User: Which surface of the target does this binder cover? The target is cytokinin riboside 5'-monophosphate phosphoribohydrolase from Prevotella sp. CAG:755, and the design is a 63-residue minibinder.

Target sequence: MTNIGVYLSSKTDVAPEIKDATEAFGQWLGQTHKTLVYGGSRCGMMEVLARAVKKNGGRVFGVVPQSIVERNLVSETIDVEFRCTDLNDRKAIMLRESEAFVALPGGIGTLDEIFTTAASYVFGMHTKPLILFNVNGFWKPLIDMINNLKSQGVITEKTHEAIHVADSITELTALLDA

Starting binder: MLEFENVREASKWIIDELLGDPRVRRLIITHGREVGLPIFRKLFYESPESEIVIVRLLNPDEN

Computed backbone of the complex, before any changes:
């Protein structure tokens, strides 16, 4: 079974297309018997994703900071709970336990995870693919920023090798199955 | 005492072996201080008769 790390929003009040994409991806992960590796919180899109995976026959690994455990916010969908001490520990465990990564629409925590994963790749710490799921163009500002940094000579082609983009669920799943 | 080359191999073995038990609903994996060590020499196992199994990954110099 393939372990897919997923970075995404903890928010509930997202655009409908973000929720639909989150559910569709969770359904695909479950139907193909993948293992979800994610932040483990019973919040917003994180719970939407985990429920979709579990409902459809997949396995759920949550990487949960102690503070979330103490607040009783751990998702009940989780089959394997990796307890971690802080956000840096969480990212390290996600990098270790995942074989590929997907960033769904999200905020600052998702960006932190995207950049940590991409930087680790660029510095030779892993060879695992990272795919931005560009739901309705959500990630275009980030993609434009990365292109601009390359045009200014402060990053190399290795960063573009680290980060793939899928504009549809079909492109996303094709990249994960490649 | 089980020894593994790295944390990932340890977690994979633990998941494959312990999550297969029909009595186990959830596996909780915790660890002591991790200082870039590629090898775990000790495995601590608690609560074998519950739906939730807690496993503590130990560094080679922990009890």
């Amino acid at each position: 079974m393939t372990n897919i790390g997923v970075y995404l929003s903890s928010k509930t009040d997202v655009a409908p297309e973000i929720k639909d994409a989150t559910e569709a991806f969770g359904q695909w992960l479950g139907q193909t018997h993948k293992t979800l590796v994610y932040g483990g919180s019973r919040c917003g899109m994180m719970e939407v994703l985990a429920r979709a995976v579990k409902k459809n026959g997949g396995r759920v690994f949550g990487v949960v900071p102690q503070s979330i455990v103490e607040r009783n916010l751990v998702s009940e969908t989780i089959d394997v709970e990796f307890r971690c001490t802080d956000l840096n520990d969480r990212k390290a465990i996600m990098l270790r336990e995942s074989e590929a990564f997907v960033a769904l629409p999200g905020g600052i925590g998702t960006l932190d995870e995207i950049f940590t994963t991409a930087a680790s790749y660029v510095f030779g710490m892993h060879t695992k693919p990272l795919i931005l799921f560009n739901v309705n163009g959500f990630w275009k500002p980030l993609i434009d920023m990365i292109n601009n940094l390359k045009s200014q000579g402060v990053i190399t082609e290795k960063t573009h090798e680290a980060i793939h983009v899928a504009d549809s669920i079909t492109e996303l799943t094709a990249l994960l199955d490649a | 005492m089980l020894e593994f080359e790295n944390v990932r191999e340890a977690s994979k073995w633990i998941i494959d072996e312990l999550l297969g038990d029909p009595r186990v609903r959830r596996l909780i994996i915790t660890h002591g201080r991790e200082v870039g060590l590629p090898i775990f020499r000790k495995l601590f196992y608690e609560s074998p008769e519950s739906e939730i199994v807690i496993v503590r990954l130990l560094n080679p110099d922990e009890n």

Model: It covers an exposed strand edge and the neighboring loop and helix. The binder's first strand pairs through L27 and I29 with the backbone of target D79, E81 and R83, while its first helix lies over target F61, V80, F82, R96 and E97. All structures and binding outcomes here are computed, not measured.

User: Summarize the binding consequence of making S11V and H31R in the binder.

Model: Predicted binding is enhanced, so this candidate becomes the incumbent, the best design so far. In the binder's helix, S11 rests on target F82 and hydrogen-bonds to E97; valine gives up that bond but lies against both residues. On the first strand, H31 only grazes target R83, D89 and I93, whereas arginine forms a salt bridge with D89. A nonpolar partner for F82 and a complementary charge could each help.

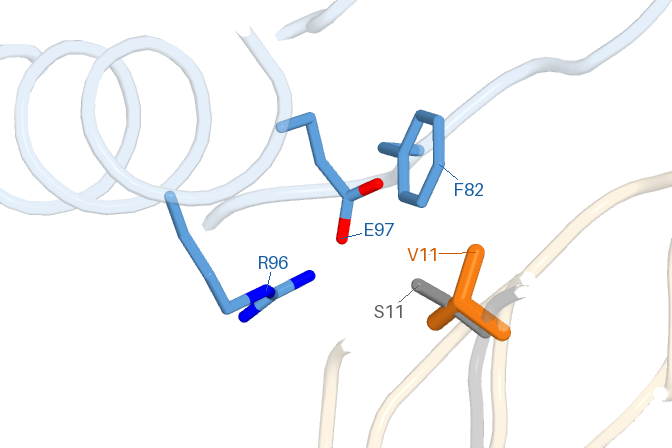
S11V beside target F82, R96 and E97, with the old side chain gray, the new one orange and target residues blue. Dashes in these pictures mark polar contacts in a single prediction; the description keeps to bonds found in a majority of the models.

User: Describe how a candidate with L27K and I28N binds compared with the incumbent.

Model: It is predicted to bind far more weakly. Binder L27 pairs with the backbone of target D79 and E81 and touches V80, while I28 lies against E81 and R83. With both made polar, no reliable bound arrangement emerges. Losing nonpolar bulk and strand preference may undermine the pairing.

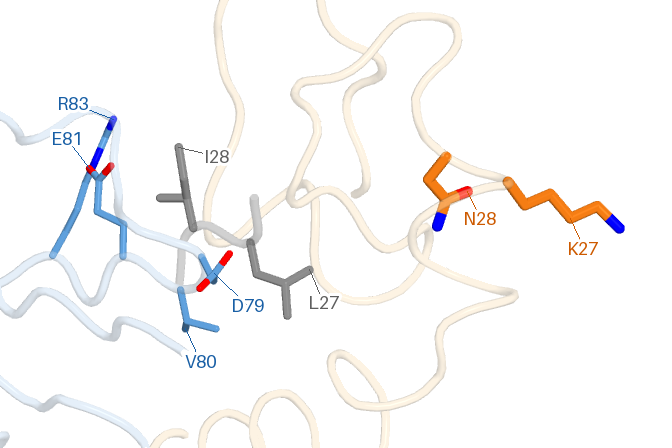
L27K and I28N laid onto the earlier design's pose, near target D79, V80, E81 and R83.

User: If L19F and L37I are made, does binding suffer?

Model: No, it is predicted to improve, and both edits are carried forward. In the binder's helix, L19 touches target V80; phenylalanine keeps that contact and reaches D79 too, so broader coverage may help. Position 37, on the second strand, has no lasting target contact either way, though an indirect contribution is possible.

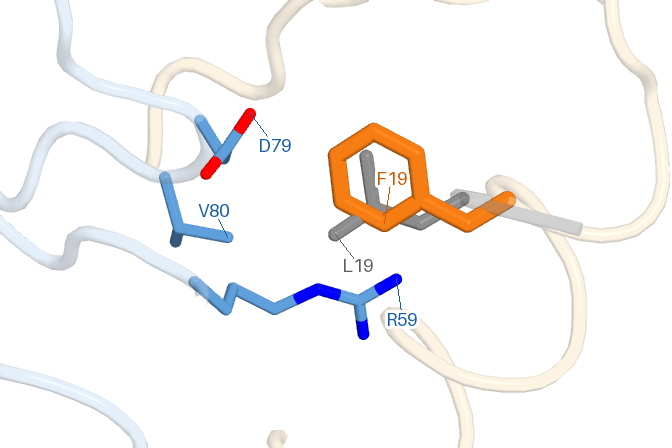
L19F with target R59, D79 and V80.

User: Suppose I introduce I28T and T30I. What happens to binding?

Model: Predicted binding falls sharply. On the binder's first strand, I28 lies against target E81 and R83, and T30 against R83. Exchanging them preserves the composition, yet the candidate has no dependable placement on the target. Where the nonpolar side chain sits seems to matter.

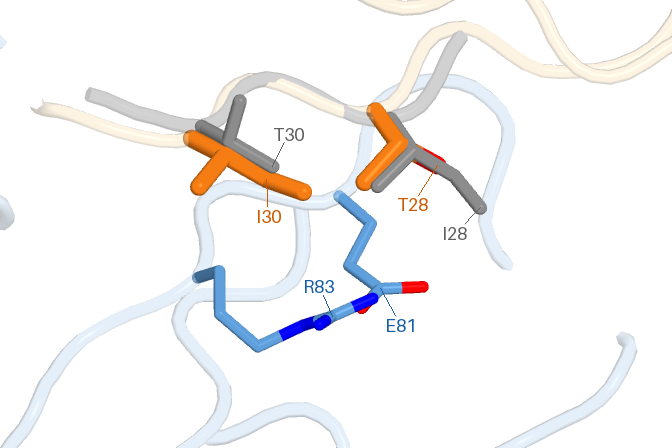
I28T and T30I with target E81 and R83.

User: What is the binding consequence of V7Y with W13F?

Model: Modeled binding is reduced, and the incumbent stays. Both edits are in the binder's helix. Tyrosine touches target R96 just as valine does, and neither residue at 13 makes steady contact. Binder R31 now sits near target R96, so repulsion between positive charges may contribute, while the larger ring gains no new partner.

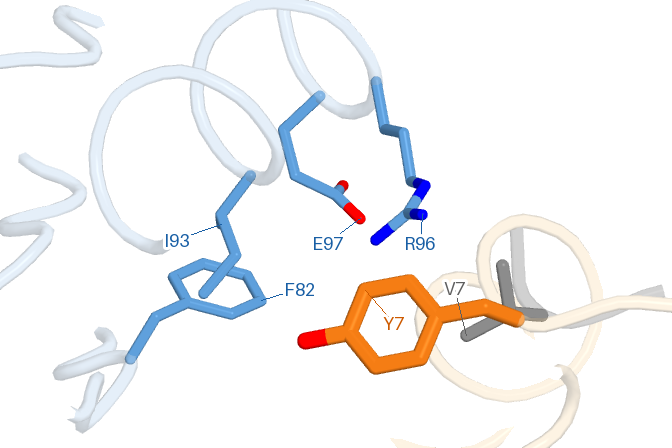
V7Y with target F82, I93, R96 and E97.

User: How does a candidate with F19V and R31K compare with the incumbent?

Model: It is expected to bind much more weakly. Binder F19 covers target D79 and V80, and R31 bridges to D89, but the edited binder finds no convincing pose. Valine is smaller and less suited to a helix; lysine keeps the charge but has fewer hydrogen-bonding options. Either could be responsible.

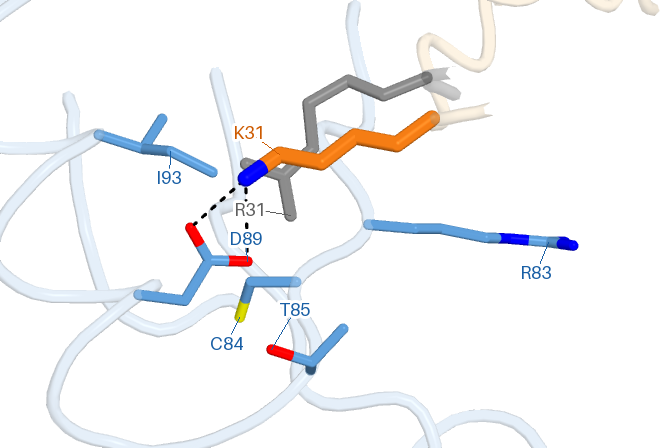
R31K with target R83, C84, T85, D89 and I93.

User: Would binding suffer with I28T and Y45R?

Model: Yes, severely, according to the prediction. Binder I28 rests against target E81 and R83, while Y45, in a loop, has no steady target contact. The candidate's placement is again uncertain. I28T is common to two large losses, which suggests that those long charged side chains want a hydrocarbon neighbor, although the edit never appears alone.

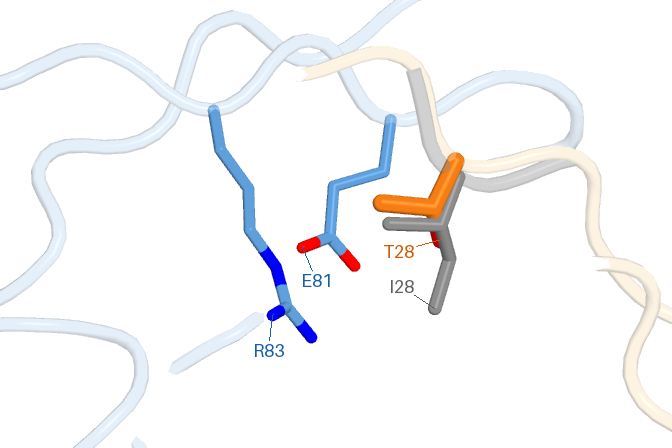
I28T with target E81 and R83.

User: Say I introduce P38V and K42I. What happens?

Model: Predicted binding increases greatly, making this the new incumbent. Both positions lie in the binder's second strand, without steady target contact before or after. An unfavorable approach of binder E34 to target D89 disappears. Valine and isoleucine suit strands, and replacing proline restores a backbone hydrogen-bond donor, so a better-organized binder is a plausible explanation.

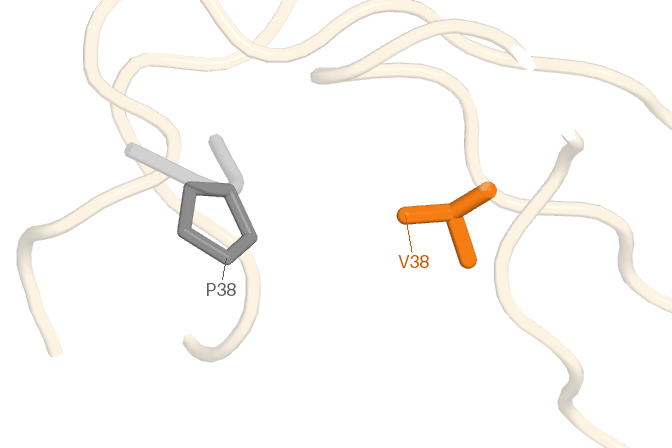
P38V, with the old binder laid onto the new pose and no target residue close enough to draw.

User: Summarize the effect of I29L and N63Q on binding.

Model: Computed binding is reduced. Binder I29 touches target V80 and F82; leucine keeps the backbone bonds to E81 and R83 and the F82 contact, but loses V80. At the binder's tail, N63 rests on target R96, whereas glutamine only brushes R96 and M125. Binder R8 also leaves R96. Looser packing at either place could explain the decline.

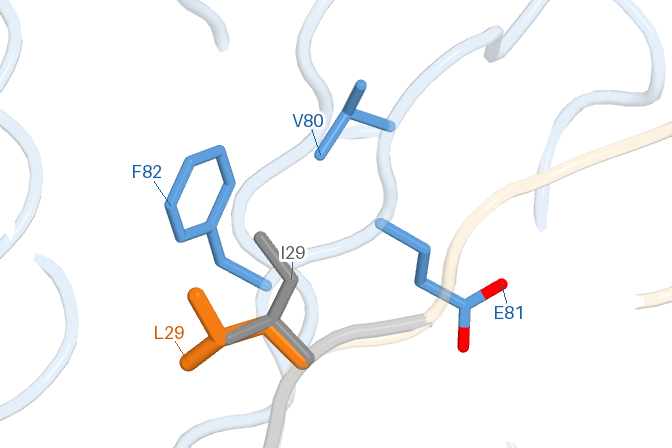
I29L with target V80, E81 and F82.

User: How does a candidate with V11D and I29Y bind relative to the incumbent?

Model: Far more weakly, by prediction. Binder V11 lies on target F82, while aspartate loses that contact and puts a negative charge near E97. Tyrosine at 29 retains the strand pairing and F82 but, like leucine, misses V80. Binder I15 also loses V80, and R31 approaches target R96. Poorer nonpolar coverage and charge repulsion probably combine.

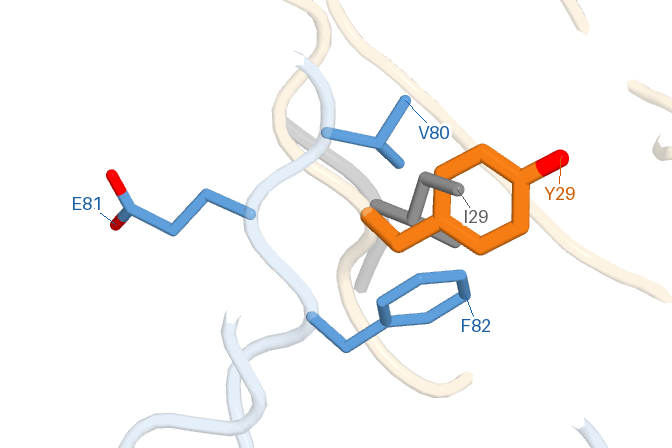
I29Y with target V80, E81 and F82.

User: If I14G and E46D are made, does binding suffer?

Model: No, predicted binding improves, and this candidate takes over as incumbent. Neither binder position, 14 in the helix or 46 in a loop, has steady target contact before or after. Elsewhere, L27 loses target V80, T30 loses R83, and R31 loses its bridge to D89. The contacts do not explain the gain.

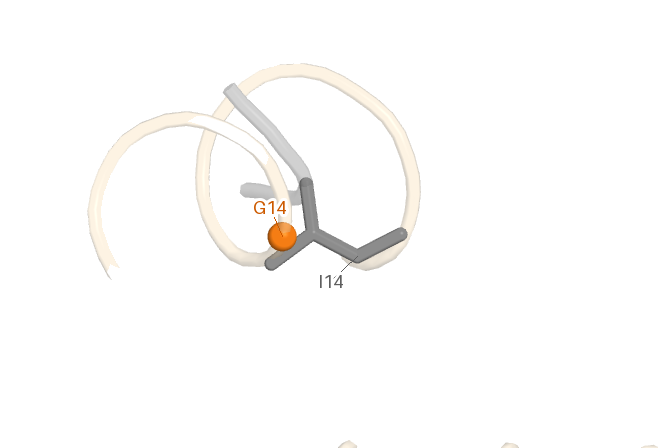
I14G, with no target residue near enough to draw.

User: What happens to binding if I introduce F19E and L27I?

Model: Predicted binding stays about level, and the incumbent is kept. Glutamate at binder position 19 still touches target D79 and V80 and adds a salt bridge to R59, but sits near D79's like charge. Isoleucine at 27 keeps the backbone pairing and picks up V80, which binder I15 loses. R31's bridge to target D89 returns. The gains and costs may cancel.

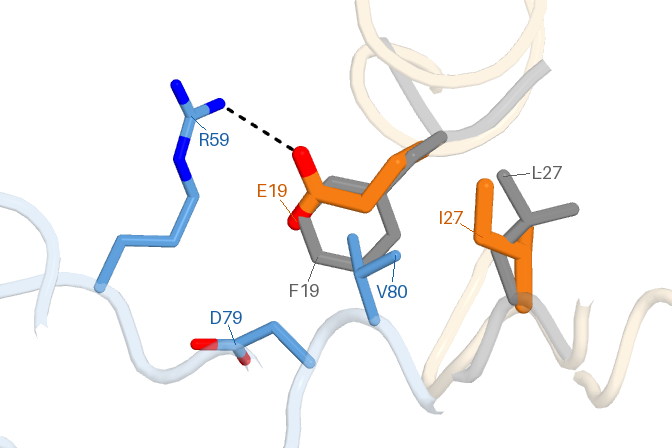
F19E and L27I with target R59, D79 and V80.

User: What is the binding consequence of F19Q with L27D?

Model: Modeled binding is reduced. Glutamine at binder position 19 keeps target V80 and trades the ring's contact with D79 for a hydrogen bond to its backbone. Aspartate at 27 still pairs with D79 and E81, but it is a poor strand former and brings negative charge to an acidic edge. Since polar glutamate at 19 is tolerated alongside I27, L27D is the likelier cause.

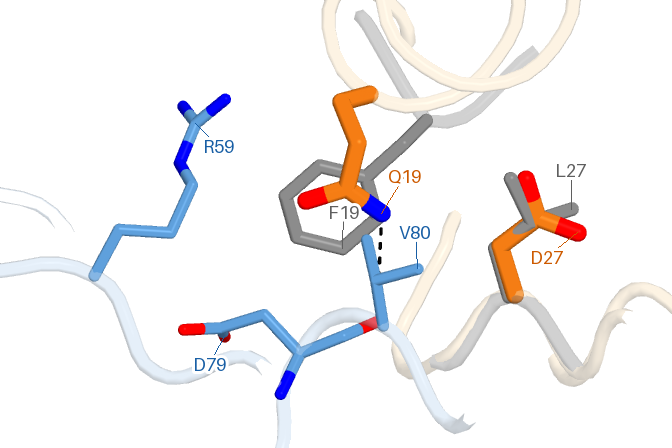
L27D and F19Q with target R59, D79 and V80.

User: Describe how a candidate with R26V and L27Y compares with the incumbent.

Model: It is predicted to bind far more weakly, with no trustworthy pose. Binder R26 hydrogen-bonds to the backbone of target S75, E76 and I78 and forms salt bridges with E76 and E81. Valine's side chain can do none of this. That loss seems the likely cause, though tyrosine could also disturb the strand pairing at 27.

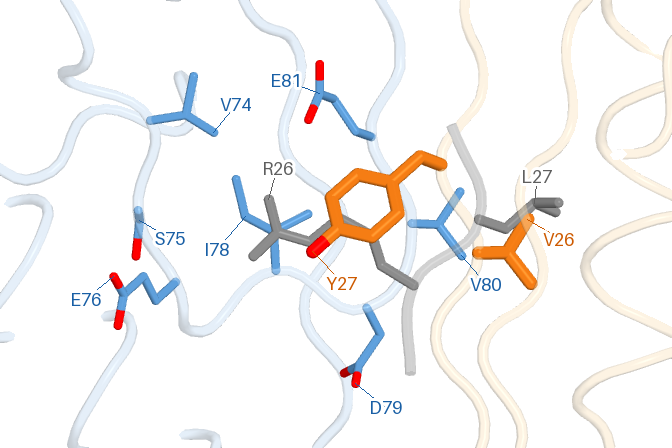
R26V and L27Y with target V74, S75, E76, I78, D79, V80 and E81.

User: Would binding suffer with V11L and I28V?

Model: No, it is expected to hold roughly steady, so the incumbent remains. Leucine at binder position 11 touches target F82 as valine does, and valine at 28 keeps isoleucine's contacts with E81 and R83. R31 regains its bridge to target D89 without a clear benefit. Both positions appear to accept modest size changes that stay nonpolar.

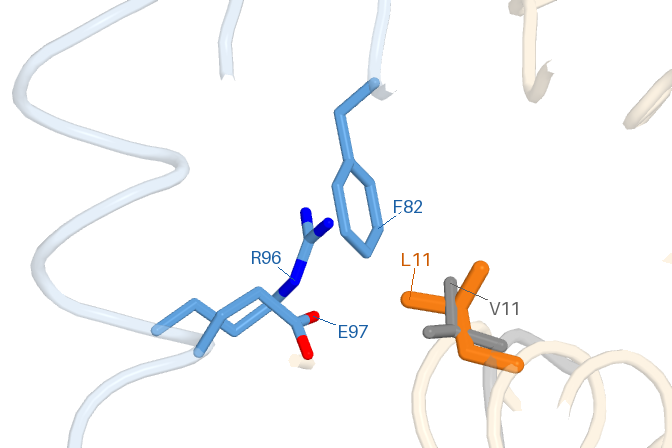
V11L with target F82, R96 and E97.

User: Which design is best overall, and what does this target want from a binder?

Model: The best carries S11V, H31R, L19F, L37I, P38V, K42I, I14G and E46D. It is predicted to bind far better than the starting design, with a confidently modeled interface.

Final binder: MLEFENVREAVKWGIDELFGDPRVRRLIITRGREVGIVIFRILFYDSPESEIVIVRLLNPDEN

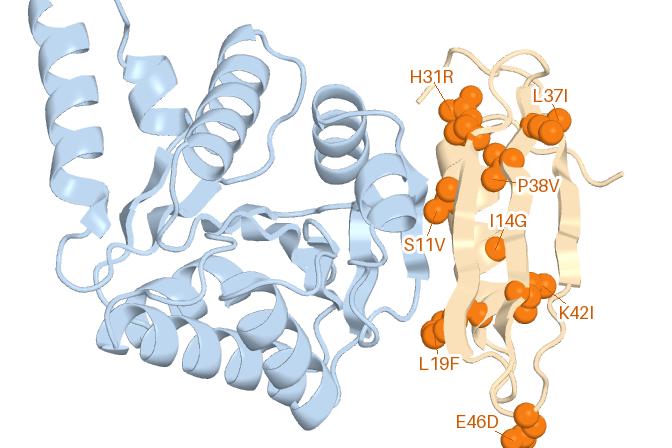
The whole final complex, with the target pale blue, the binder pale orange and side chains that differ from the start as orange spheres.

The predictions favor a binder strand paired with target D79, E81 and R83. Along it, they favor arginine at 26 for the target's loop backbone and acidic side chains, leucine or isoleucine at 27, isoleucine or valine at 28, and isoleucine at 29 to cover both V80 and F82.

On the binder's helix, they favor V7 against target R96, valine or leucine at 11 against F82, I15 over F61 and V80, and phenylalanine at 19 over D79 and V80, where glutamate may also serve. Strand-forming residues at 38 and 42 appear helpful despite lying outside the interface, while R31's salt bridge seems dispensable.

They disfavor polar replacements at 27 and 28, loss of R26, aspartate facing target E97, and tyrosine at 7 or 29. Because the edits come in pairs, each single-position preference remains an inference.